A minibinder for a Tox-SHH domain-containing protein

The target is a Tox-SHH domain-containing protein from Candidatus Nucleicultrix amoebiphila, or possibly one domain of it. The site is a mostly helical surface where lysines and arginines lie among nonpolar and other polar side chains.

Target sequence: MGEYRHTGGHHVHAKKAFEGHINYDPKKGFSISNEYMKSLGIDHLKVTSTQRRLFGELAKSGKPNTLKEHTRIAVESLVSGGEGKLTYNQARNIVSKSLKSLKAANVKTPTTIPWNS

Starting binder, 66 residues: MDEIEEIVKAFIELLKEKSGVSEEELKELEEIFEVFAEMSAEEGGEDSKEDLVNIMADMVASWLEQ

All structures and outcomes here come from computational prediction rather than measurement, so real binding may differ. The starting design cannot be placed reliably on the target. It is the first incumbent, meaning the best design so far, from which each candidate is made and against which it is judged.

1. The first candidate combines I32W in binder helix 2 with D51L and W63Y in helix 3, and it underperforms in silico. Neither it nor the starting design settles into a dependable pose, so no contacts explain the difference.

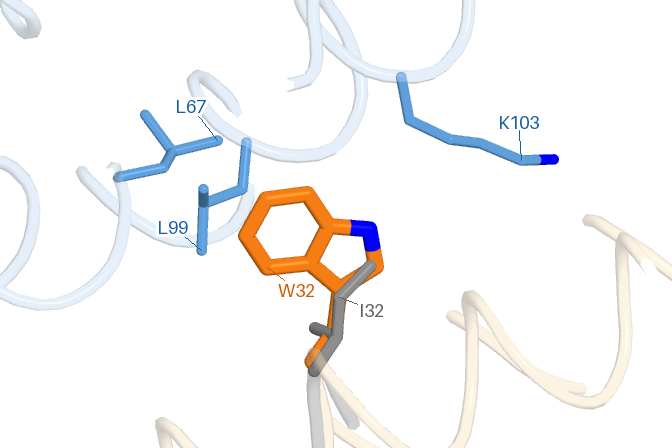
I32W near target L67, L99 and K103, with the old binder laid onto the new pose; close-ups show the old side chain gray, the new one orange and target residues blue. Throughout, dashed lines are the polar contacts of just the one model drawn; only those that persist from model to model count as bonds in the text.

2. With E43M in helix 2, plus L52F and W63Y in helix 3, predicted binding is weaker. The binder's placement is again too uncertain to interpret, and the starting design remains the incumbent.

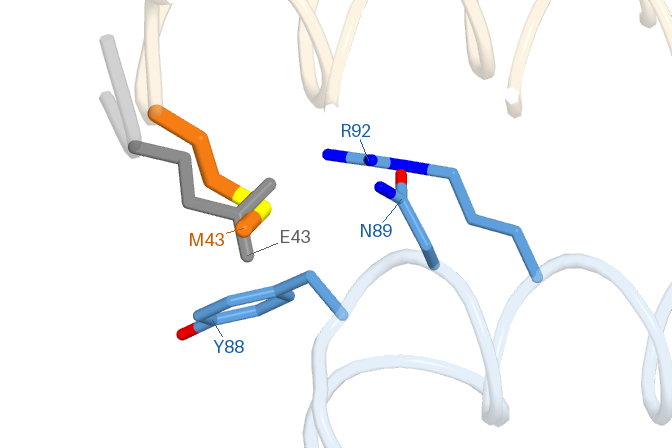
E43M with target Y88, N89 and R92.

3. E31D, in helix 2, is predicted to boost binding greatly. The binder now has a well-defined pose, with its D31 resting against target K68. Aspartate keeps the negative charge of glutamate on a side chain one methylene shorter. An acid suits a neighbouring lysine, but that contact alone does not explain so large an effect. This candidate becomes the incumbent.

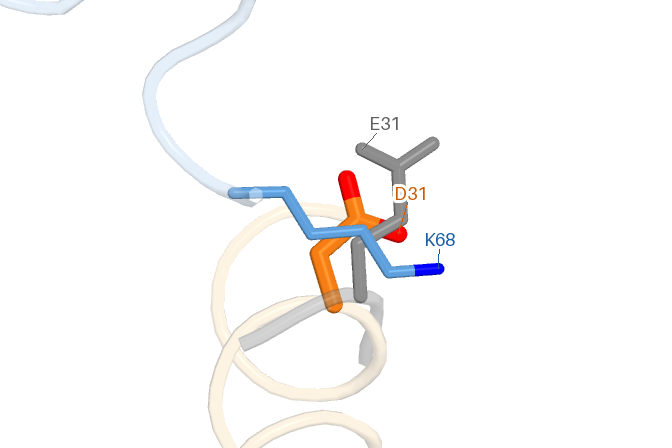
E31D beside target K68.

4. A candidate carrying D31F, W63Y and the C-terminal mutation Q66E is expected to be a weaker binder. The pose shifts, and F31 lies against target L67, L99, K103 and K108 instead of K68. Binder W63 and Q66 both touch target K103, whereas their replacements make no lasting contact. Binder E28 and I32 find new packing, but the salt bridges from binder E25 to target K103 and from binder E34 to target K68 disappear. Those losses may outweigh the gains, though no single mutation can be blamed.

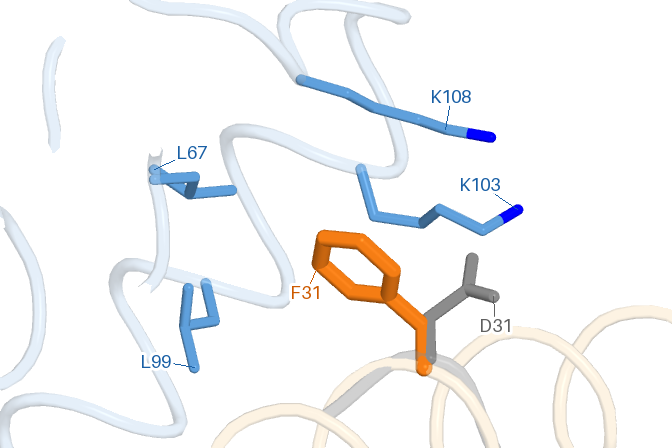
D31F with target L67, L99, K103 and K108, the old binder superposed on the new pose.

5. Predicted binding is far weaker after F36W in helix 2. The incumbent's F36 sits against target R92 and V95 and makes a backbone hydrogen bond to R92; with tryptophan, the binder has no reliable pose. The larger indole probably fits poorly in a space that accommodates a phenyl ring.

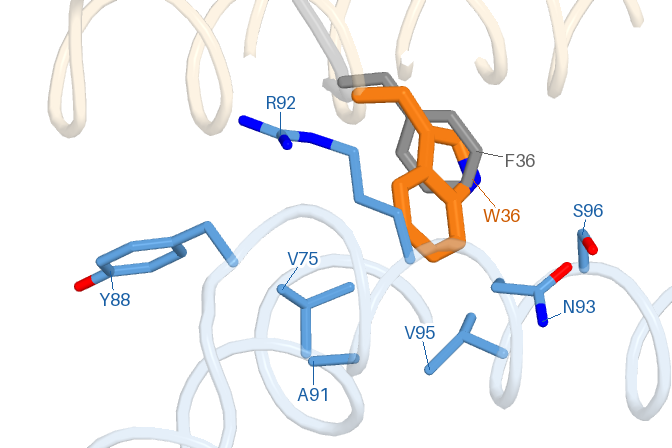
F36W laid onto the earlier design's pose, among target residues including V75, R92, V95 and S96.

6. D31Y, made alone, is predicted to diminish binding. Y31 leaves target K68 for L99 and K103 as the pose shifts. Binder I32 and V35 gain packing, but E25 and E34 again lose their salt bridges, and E28 its contact with target K108. Both aromatics tried here seem to draw the helix toward a nonpolar patch at the expense of its charge pairs. D31 stays.

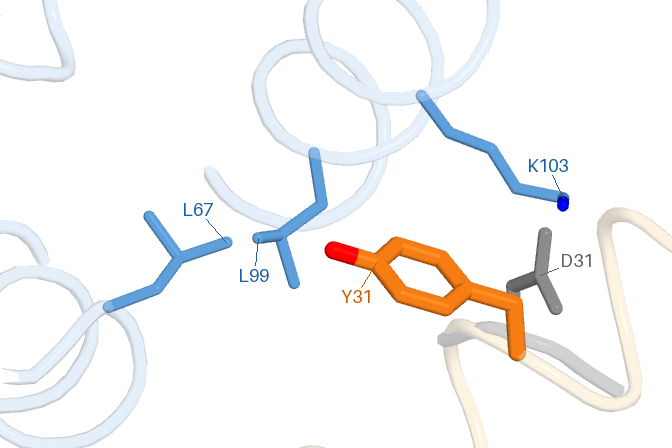
D31Y with target L67, L99 and K103, the old binder superposed on the new pose.

7. The F36M candidate underperforms by a wide margin in silico. As with tryptophan, the well-defined pose is gone. Since a flexible, slimmer side chain also fails to replace the ring against target R92 and V95, the position appears to need the shape of phenylalanine as well as its hydrophobicity.

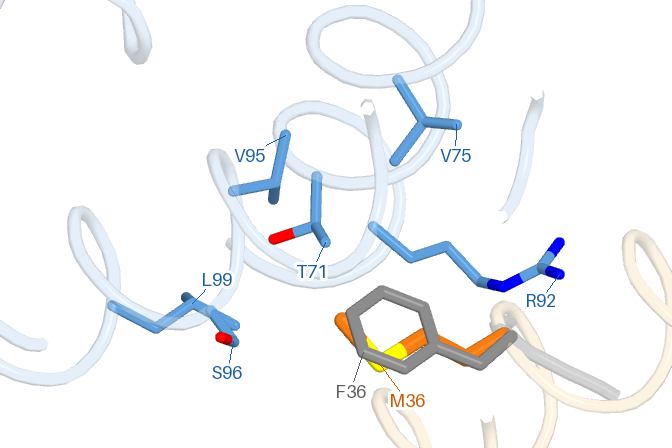
F36M with target T71, V75, R92, V95, S96 and L99.

8. Together, E38R and S40G in helix 2 and L52T in helix 3 are expected to make a much weaker binder. In the incumbent, E38 forms a salt bridge with target R72, while L52 leans on target R92 and S40 grazes it. The candidate cannot be placed with confidence. Arginine may repel R72, glycine may loosen the helix, and threonine offers less nonpolar surface, but these effects cannot be separated.

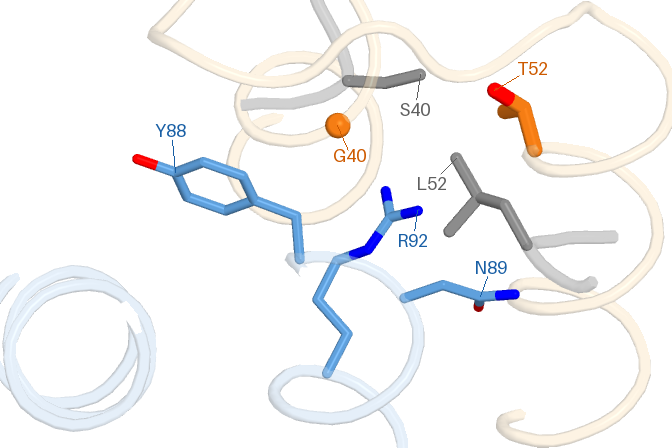
L52T and S40G near target Y88, N89 and R92.

9. With E25D in helix 2, predicted binding is stronger. E25 pairs with target K103 only, whereas D25 forms salt bridges with both K103 and K108. The shorter side chain plausibly holds its carboxylate where both lysines can reach it. Elsewhere, binder W63 gains contact with target K100, and binder E28 lets go of K108. E25D is carried forward.

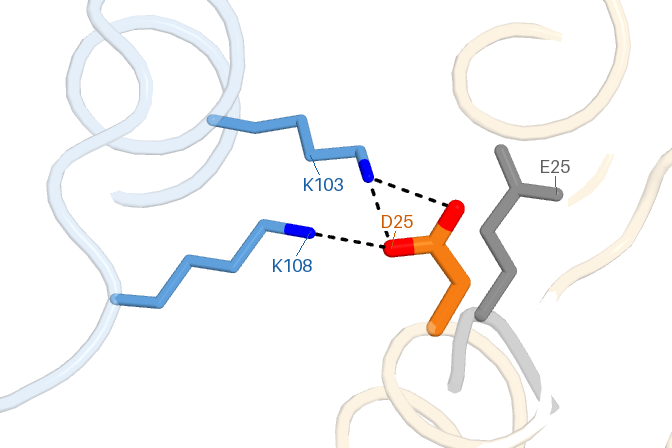
E25D with target K103 and K108.

10. M39F, in helix 2, leaves predicted binding about the same. The ring touches the same target residues as the methionine: R72, V75, E76 and Y88. Binder F36 gains packing and E42 and E43 gain hydrogen bonds, while I55 loses contact with target N89. Either nonpolar side chain seems acceptable here, and the incumbent stands.

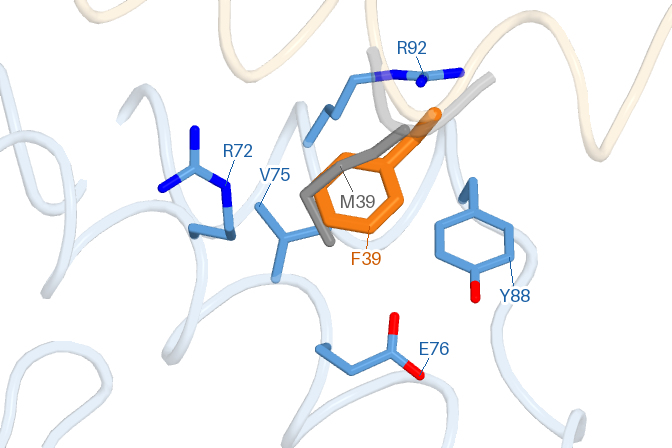
M39F among target R72, V75, E76, Y88 and R92.

11. Combining M39F with E42R in helix 2 and D51V in helix 3 gives a candidate that outperforms the incumbent in silico. Where E42 has no stable partner, R42 makes a salt bridge with target E76 and a hydrogen bond to Y88. V51 packs against target N89, which D51 only brushes, and F39 trades target E76 for R92. Binder F36 adds contacts with target T71, S96 and L99, although binder S48, L52 and I55 give up interactions. Since M39F alone is neutral, the gain probably involves the new charge pair, the valine or both, perhaps helped by the ring. All three mutations are kept.

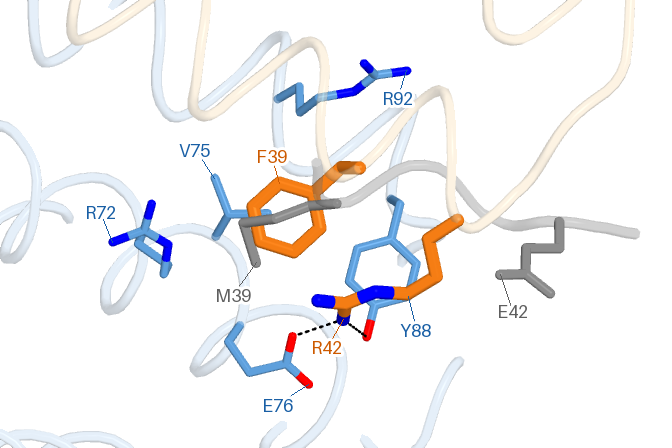
M39F and E42R with target R72, V75, E76, Y88 and R92.

12. M1Q, at the binder's N terminus, makes no appreciable difference in silico. Neither residue holds a contact with the target, which fits the result. Binder F39 loses its contact with target R92 at no evident cost, and the mutation is dropped.

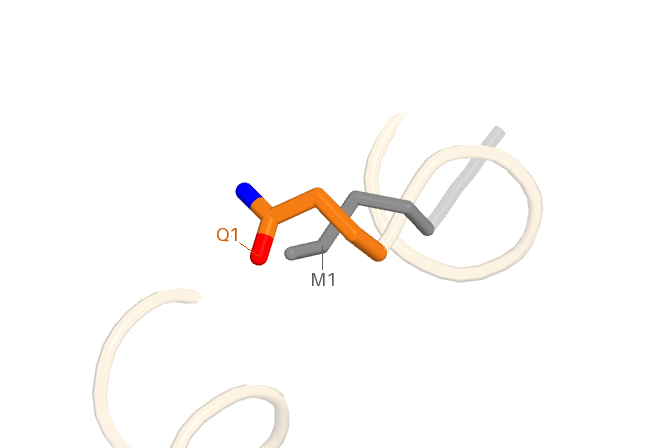
M1Q, with no target residue close enough to draw.

13. The E43I candidate, altered in helix 2, is expected to be a stronger binder. Both side chains lie against target Y88, so the partner is unchanged. A branched hydrocarbon is probably a better neighbour for the tyrosine ring than a carboxylate, which is costly to shield from water. I43 joins the incumbent.

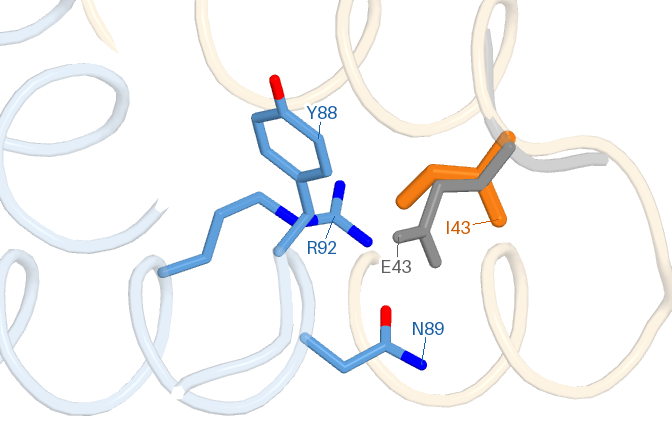
E43I with target Y88, N89 and R92.

14. Predicted binding is essentially unchanged by S62A in helix 3. Alanine touches target K100 just as serine does, suggesting that the hydroxyl contributes little. The incumbent keeps S62.

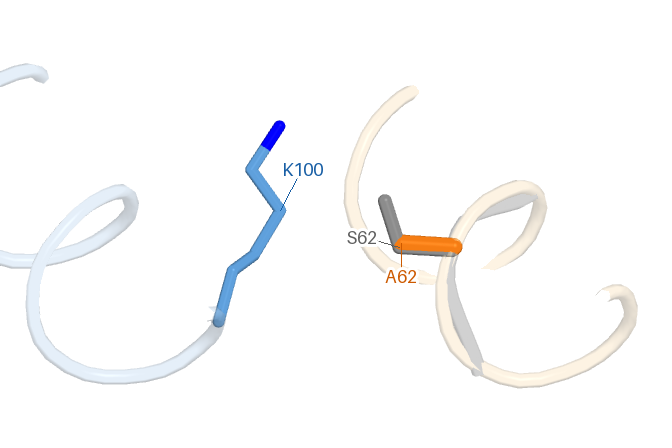
S62A beside target K100.

15. D47E, also in helix 3, performs on a par with the incumbent in silico. Either acid only skims target N89, so the extra length finds no new partner, and the candidate is set aside.

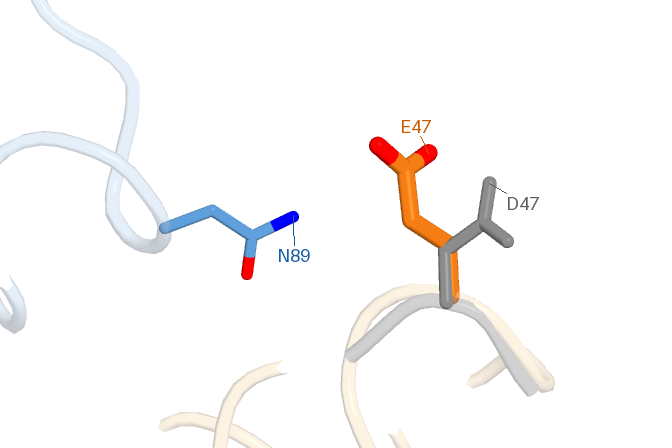
D47E near target N89.

16. Pairing D47E with A41E in helix 2 is predicted to boost binding. Position 41 has no persistent target contact before or after, and E47 still only grazes target N89, so the contacts do not explain the gain. The neutral result for D47E by itself points to A41E, acting alone or together with it. Both are kept.

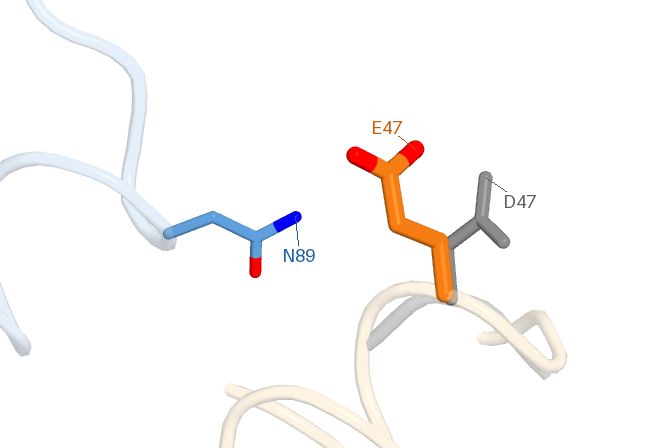
D47E, in the candidate that also carries A41E, near target N89.

Candidate 16 is the best design overall and is expected to be a far stronger binder than the start. It carries E25D, E31D, M39F, A41E, E42R, E43I, D47E and D51V.

Final sequence: MDEIEEIVKAFIELLKEKSGVSEEDLKELEDIFEVFAEFSERIGGEESKEVLVNIMADMVASWLEQ

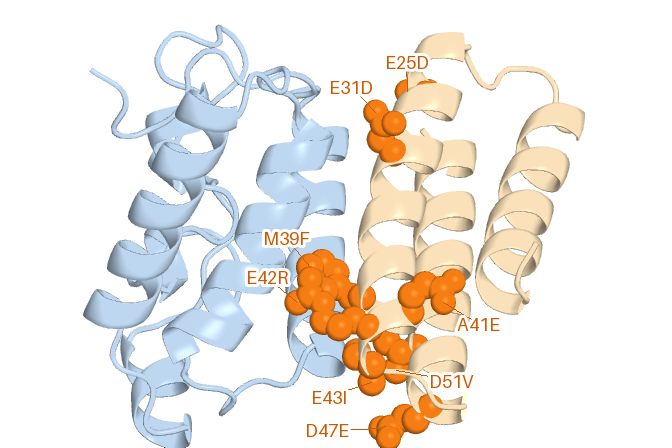
The whole final complex, with the target pale blue, the binder pale orange and side chains that differ from the start as orange spheres.

For this target, the predictions favor a helix with a nonpolar centre and matched charges around it. Binder F36 supplies that centre, against target T71, V75, R92, V95, S96 and L99. It is flanked by binder I32, V35 and phenylalanine or methionine at 39, with isoleucine at 43 preferred against target Y88. Helix 3 adds packing through V51, I55, M59 and W63.

Around this core, the modelled interface sets binder acids against target bases: E24 with K108, D25 with K103 and K108, D31 and E34 with K68, E38 with R72, and D58 with K100. Aspartate is preferred to glutamate at 25 and 31, and the acidic target E76 is met by binder R42. The predictions argue against aromatics at 31, tryptophan or methionine at 36, and the combination of E38R, S40G and L52T.